# Minibinder variants against a bacterial CENP-V/GFA domain-containing protein

The target is a bacterial CENP-V/GFA domain-containing protein.

Target sequence: MLLEASCHCNAVSFSIESLHAYPFNYCYCSICRKTSGGGGYAINLSGDSSSLKVNGEKHITVYYAKIKNDETNQREVSSAGRHFCKECGSSLWLYDPRWPTLIHPFASVVNTELPVAPERTHLMLDSKASWVPLEMHSNDKTFPSFPDESIAQWHKRLKLETF

Starting binder: QLLGPDDDPFTVMLAFQEMMPNGDSQEEFEEAMRERRAARARAGGSSDDSVDLATFLRRWIRRR

Backbone model:
């Protein structure tokens, strides 16, 4: 399925092919909560990095999150690059060079109509802000920290891959 | 100063996909997590076993 996306000011647009177009994966971690500017979470998709086409790349900048290593008591930098439009602040996609074949668009910037997820996964709930309500459907999964399946595994399990 | 999580949740999801590309072993993930906890306990928090979770999971796959 071809996903087409743009930032709010239209300085950046992109397209990417995805087998995983269902917006099901709700991350409440402090990184997503603070960098996405929305309702206290981010919804990420996944797509084929080799199919990525970008207009306005000069308007993109990248943020690498600071993370704590409890074992060394040192601050480390995430390898995941959070790409955003420097003109309007729209969050665009995640890319981690350790997984060079994958790009993770944020669902919020996708203009292509996305299908409705029959169940959702709510992860990193230990970092959820208290003012953010957790709206649950009967099939939803919740995790205090890390989930038990990937985006690809969720789509395969439910037979929802988007060709 | 607030510190982030022990690892980036997106990198953990990516490691999970690489670890089990054909789906369906929640039990395998849980065993890897148990092994990580045991390894960190043996190390007393002062060794290479202090690496981020995504790196641990990728190493765990290579040992299978």
């Amino acid at each position: 399925m071809l996903l087409e996306a743009s930032c709010h000011c239209n300085a950046v647009s992109f397209s990417i092919e995805s087998l995983h177009a269902y917006p099901f994966n709700y991350c409440y971690c402090s990184i997503c909560r603070k960098t996405s500017g929305g309702g206290g979470y981010a919804i990420n998709l996944s797509g084929d990095s080799s199919s990525l086409k970008v207009n306005g790349e000069k308007h993109i900048t990248v943020y690498y999150a600071k993370i704590k290593n409890d074992e060394t008591n040192q601050r480390e930098v995430s390898s995941a690059g959070r790409h955003f439009c420097k003109e309007c602040g729209s969050s665009l996609w995640l890319y981690d060079p350790r997984w060079p074949t994958l790009i993770h668009p944020f669902a919020s910037v996708v203009n292509t109509e996305l299908p409705v997820a029959p169940e959702r996964t709510h992860l990193m709930l230990d970092s959820k802000a208290s003012w953010v309500p957790l709206e649950m459907h009967s099939n939803d999964k919740t995790f205090p920290s890390f989930p038990d399946e990937s985006i690809a595994q969720w789509h395969k399990r439910l037979k929802l891959e988007t060709f | 100063q607030l510190l982030g999580p022990d690892d980036d949740p997106f990198t953990v999801m990516l490691a999970f996909q690489e670890m089990m590309p054909n789906g369906d072993s929640q039990e395998e993930f849980e065993e890897a997590m148990r092994e990580r906890r045991a390894a960190r306990a043996r190390a007393g928090g002062s060794s290479d076993d202090s690496v981020d979770l995504a790196t641990f999971l990728r190493r765990w796959i290579r040992r299978r």

All structures and outcomes here are computed rather than measured, so experiments could disagree.

## 1. L2E+T11F

Binder L2 lies in the opening loop and T11 in helix 1. Their contacts are unknown because the starting design cannot be placed reliably on the target. With these mutations, the modelled interface deteriorates. Placement remains uncertain, so no contact explains the result.

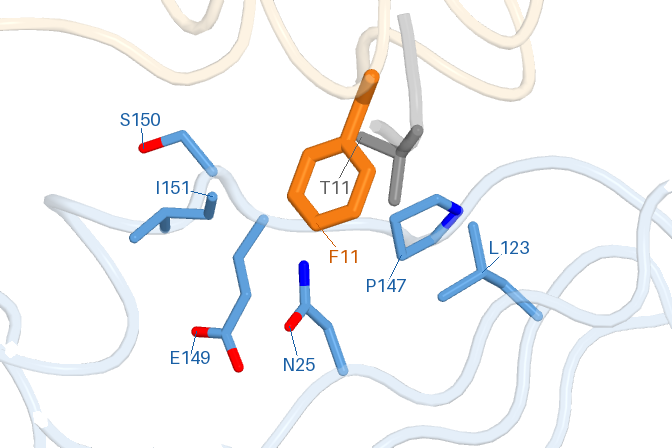
T11F near target L123, P147 and I151, with the old binder laid onto the new pose (old side chain gray, new orange, target residues blue). The close-ups each come from a single predicted structure, whose polar contacts are dashed; some don't hold up in repeat predictions, and the text doesn't count them.

## 2. L14Q+E18D

Neither L14 nor E18, both in binder helix 1, has an identifiable partner. The modelled interface deteriorates, and the pose stays unresolved. Losing leucine's hydrophobic surface or adding aspartate, a poor helix former, could be responsible.

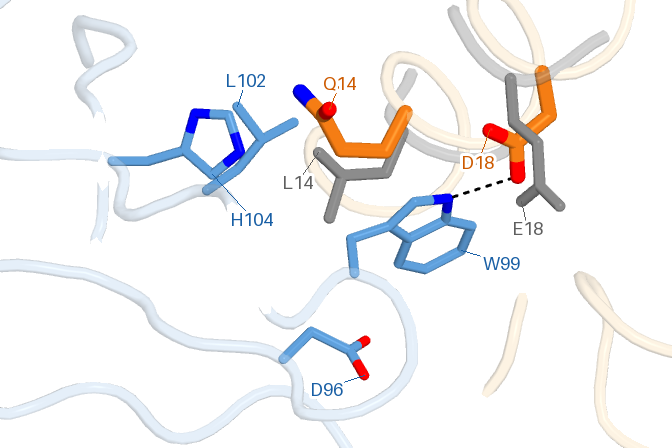
L14Q+E18D with target D96, W99, L102 and H104.

## 3. L14F

Binder L14, its contacts undefined, now changes alone to an aromatic residue. Again the modelled interface deteriorates. There is no dependable pose to interpret, though both substitutions fit a preference for leucine's size and character.

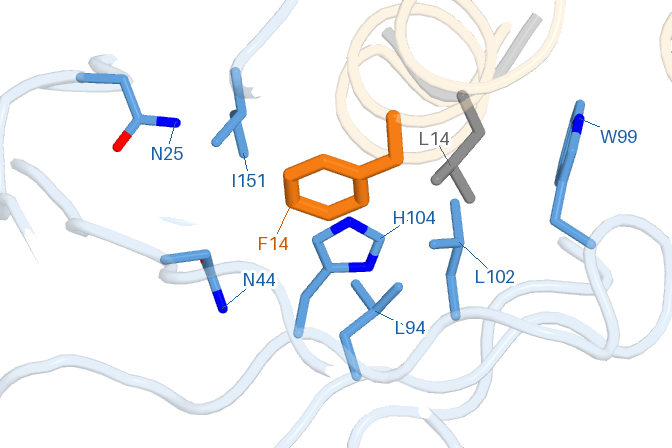
L14F among target L94, W99, L102 and H104.

## 4. D6G

This mutation removes a charged side chain, with no known partner, from the binder's opening loop. The modelled interface holds about level. G6 can be placed, grazing target I67, K68, N69 and E76, but such light contact apparently adds little. The starting design remains the current lead.

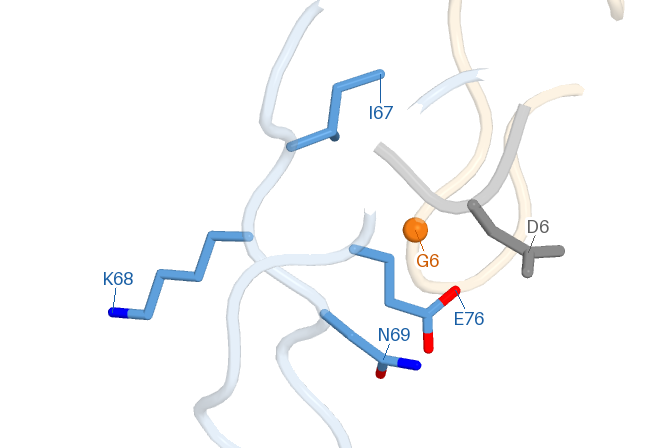
D6G beside target I67, K68, N69 and E76, with the old binder laid onto the new pose.

## 5. Q1D+P5M

Binder Q1 and P5 share that loop, and neither has assignable contacts. The modelled interface is essentially unchanged. The variant's position is too uncertain to show why, and neither mutation is kept.

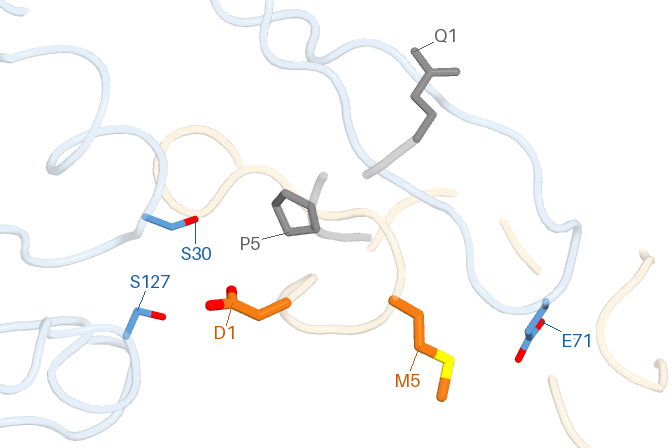
Q1D+P5M with target S30, E71 and S127, the old binder superimposed on the new pose.

## 6. Q17E

In binder helix 1, Q17, whose partners are unknown, becomes an acid of similar shape. The modelled interface improves, making this variant the current lead. The binder now adopts a defined pose, with E17 against target S150. The carboxylate may suit the start of the target helix at I151, since helix N-termini favor negative charge.

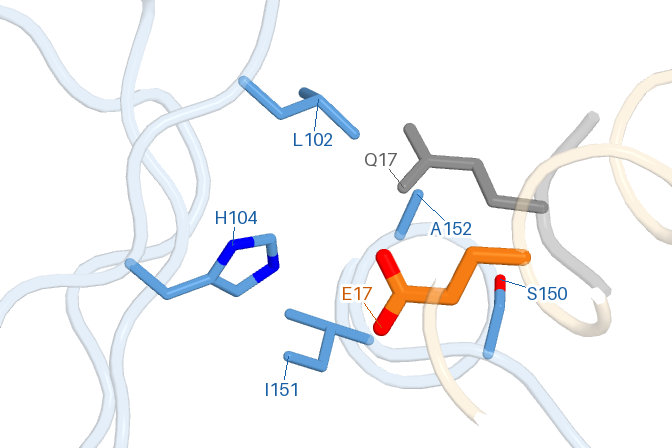
Q17E near target H104, S150, I151 and A152.

## 7. P21D+A41H

Binder P21, in helix 1, makes no consistent contact, while A41, in helix 2, just brushes target E71. The modelled interface improves greatly, and both mutations join the current lead.

D21 hydrogen-bonds to target S150, and H41 rests against and hydrogen-bonds to target E71. Binder Q26 also gains a hydrogen bond to the backbone of target P147. The added polar bonds plausibly help, as may removing a helical proline, but the two mutations' shares cannot be separated.

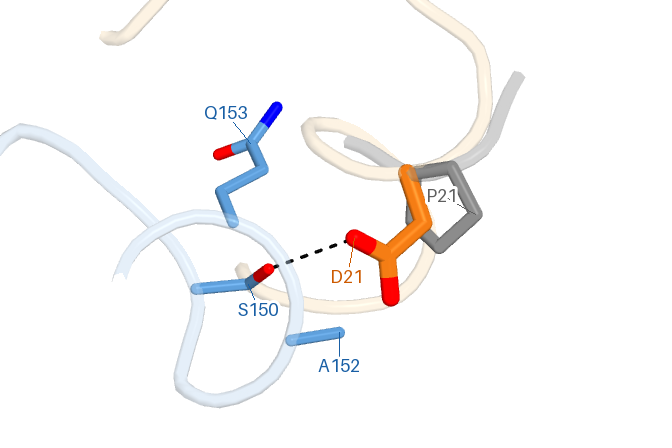
P21D beside target S150, A152 and Q153.

## 8. V12F+E18R

On binder helix 1, V12 lies against target F146 and E18 hydrogen-bonds to target W99. Replacing both makes the modelled interface deteriorate.

F12 still meets F146, but R18 only skims W99. Binder T11 and A15 lose their packing with W99, and T11 loses its hydrogen bond to target D96. New contacts from binder L2, D8 and T11 to target F146, I31 and A80, respectively, apparently cannot offset the loosening around W99.

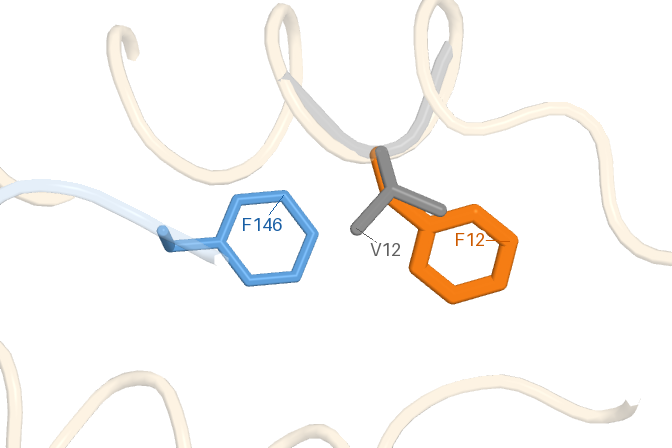
V12F next to target F146.

## 9. P9W+T11H

In helix 1, binder P9 nestles against target C29 and M124, while T11 hydrogen-bonds to target D96 and touches W99. The modelled interface deteriorates sharply. No reliable pose survives, suggesting that one or both larger rings cannot fit this close-packed face.

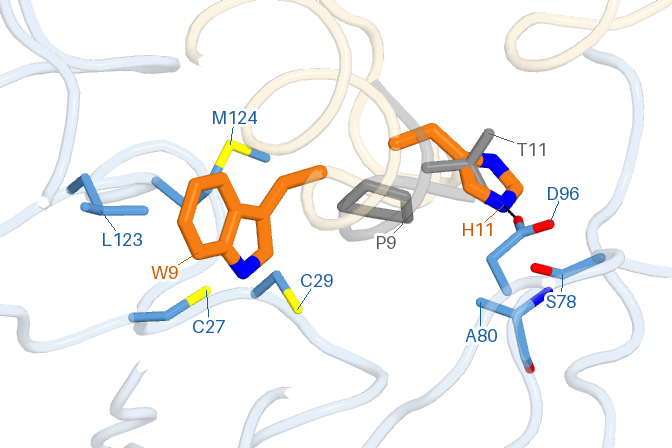
P9W+T11H among target C29, A80, D96 and M124.

## 10. M20R

Binder M20, in helix 1, hydrogen-bonds through its backbone to target Q153. With arginine here, the modelled interface deteriorates markedly.

R20 keeps that bond and adds another to the backbone of target D148. Elsewhere, binder M13 loses its packing with target L123, and binder Q26 and H41 lose hydrogen bonds to the target's F146 backbone and E71, respectively. The local gain may shift the binder at the expense of its wider fit.

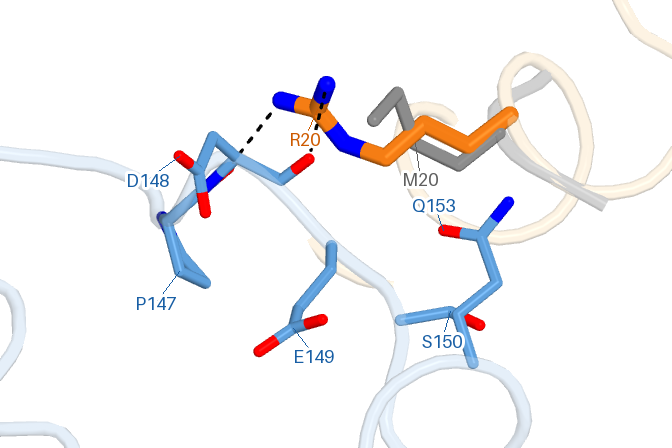
M20R near target D148, E149 and Q153.

## 11. E18V

Binder E18, the helix 1 hydrogen-bond partner of target W99, becomes nonpolar. The modelled interface deteriorates. V18 makes only glancing contact with target W99 and L102. Binder L14 gains packing with L102, and binder E17 trades its bond to the target's I151 backbone for one to H104. A likely cost is that valine's side chain cannot accept a hydrogen bond from tryptophan.

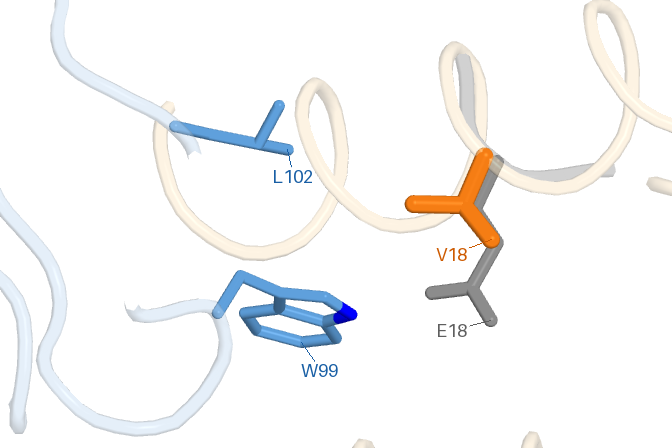
E18V with target W99 and L102.

## 12. G45S+D52Y

Both are binder loop positions: the G45 backbone hydrogen-bonds to target N69, and D52 forms a salt bridge with target R98. In this variant the modelled interface deteriorates. S45 has no lasting contact and Y52 scarcely reaches R98. These losses probably outweigh a new salt bridge between binder R37 and target E71.

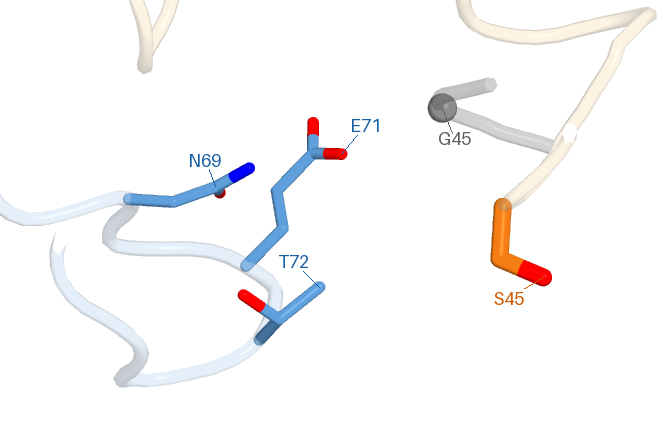
G45S near target N69, E71 and T72.

## 13. D6G+A32F

In the current lead, binder loop residue D6 leans on target N69, while A32, in helix 2, has no regular partner. The modelled interface improves, and both mutations are carried forward.

G6 lightly touches target I67, K68, N69 and E76, and F32 makes no persistent target contact. Binder L2 and P5 settle against target F146 and E71, respectively, while binder A15 loses its packing with target W99 and binder H41 largely releases E71. Glycine may let the loop rearrange, but D6G alone is neutral in the starting design, so neither mutation can take the credit.

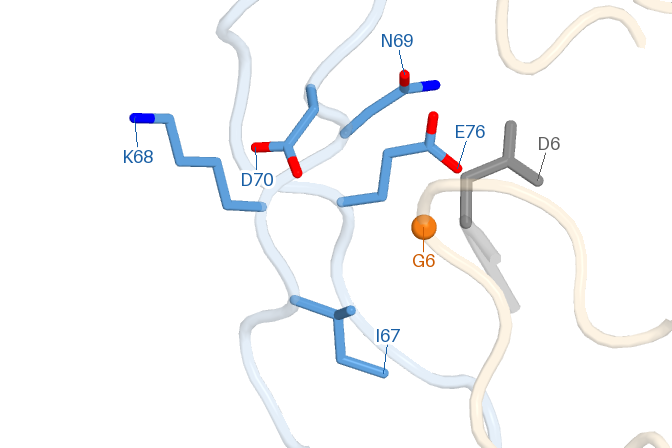
D6G beside target I67, K68, N69 and E76.

## 14. M13F+Q26L

Binder M13, in helix 1, sits against target L123, F146 and P147. Binder Q26, in helix 2, bonds to the P147 backbone and contacts target D148. The modelled interface changes little, so the current lead stands. F13 keeps methionine's partners and adds target I151, whereas L26 loses the hydrogen bond and merely grazes P147 and D148. Gain and loss may cancel.

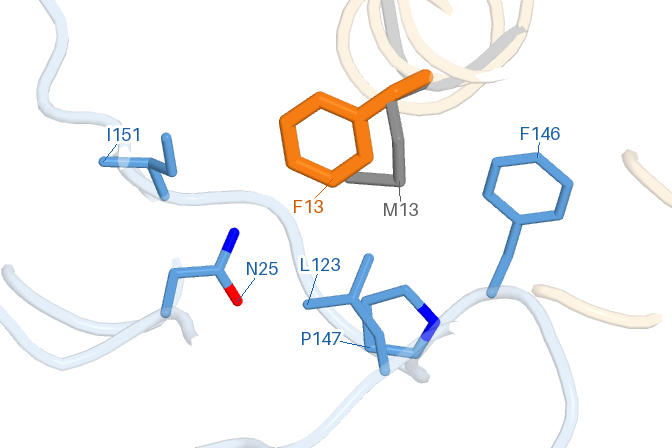
M13F among target L123, F146, P147 and I151.

## 15. D8W+M20Q

Binder loop residue D8 contacts target I67, hydrogen-bonds to S78 and forms a salt bridge with R82. The backbone of binder M20, in helix 1, bonds to target Q153. The modelled interface deteriorates severely, and the binder can no longer be placed with confidence. A bulky ring in aspartate's polar site is a plausible cause, though M20Q may contribute.

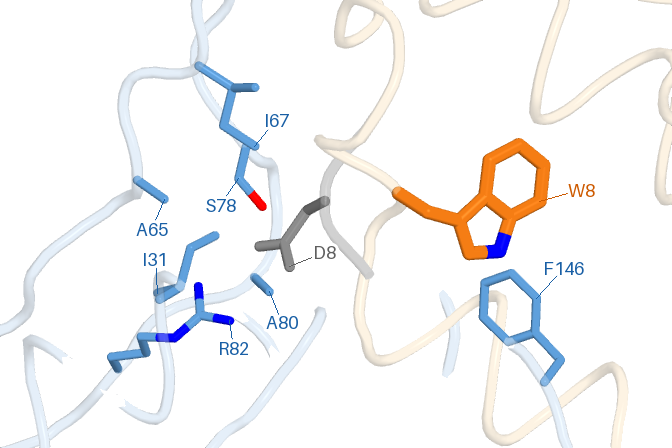
D8W near target I67, S78 and R82, with the variant laid onto the earlier design's pose.

## 16. H41E+D52E

Binder H41, in helix 2, now only brushes target E71, while binder loop residue D52 pairs with target R98. The modelled interface stays about the same, and neither mutation is kept. E52 preserves the salt bridge and adds packing against R98. That gain may be offset by E41 bringing negative charge near E71, and by binder M13 losing contact with target L123.

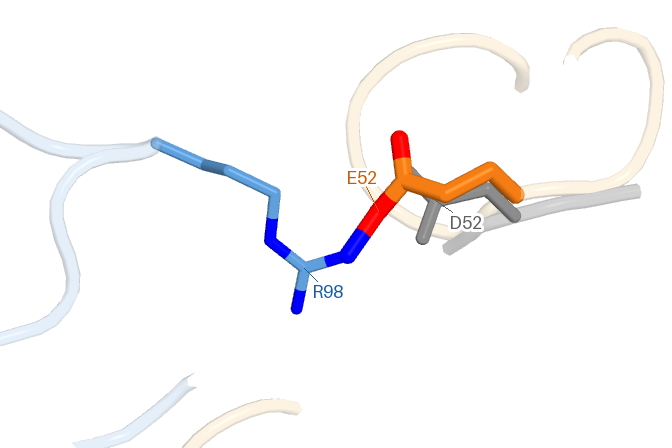
D52E next to target R98.

## The resulting design

The best design is variant 13, carrying D6G+Q17E+P21D+A32F+A41H. Its modelled interface improves greatly on the start and is confidently predicted.

Final binder: QLLGPGDDPFTVMLAFEEMMDNGDSQEEFEEFMRERRAARHRAGGSSDDSVDLATFLRRWIRRR

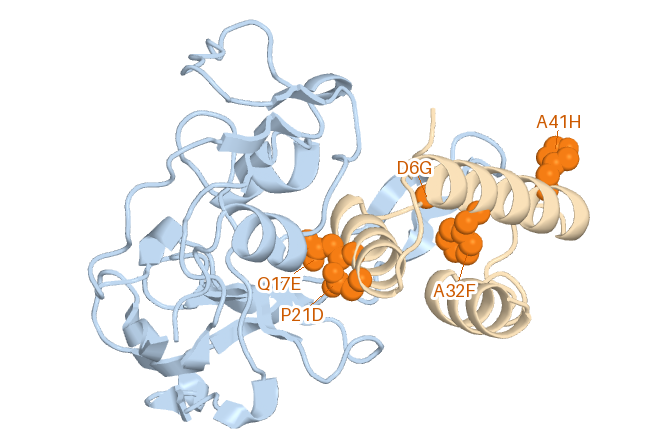
The whole complex, with the target pale blue, the binder pale orange and side chains that differ from the start as orange spheres.

## What this target wants from a binder

The predictions favor a hydrophobic face on binder helix 1. P9 meets target C29 and M124, F10 meets target A80, L94 and H104, and L14 lies against target D96 and W99. Binder V12, M13 and F16, joined by F29 from helix 2, cover the target loop around F146 and P147.

Around that face, the predictions favor well-placed acids on the binder: E17 and D21 near target S150, E18 at target W99, D8 at target S78 and R82, and aspartate or perhaps glutamate at position 52 for target R98. Binder Q26 adds a polar link to the target backbone.

They disfavor glutamine or phenylalanine at binder position 14, valine or arginine at 18, arginine at 20, and bulky rings at 8, 9, 11, 12 or 52. Among these, only L14F, E18V and M20R are tested alone, so the other cautions are less certain.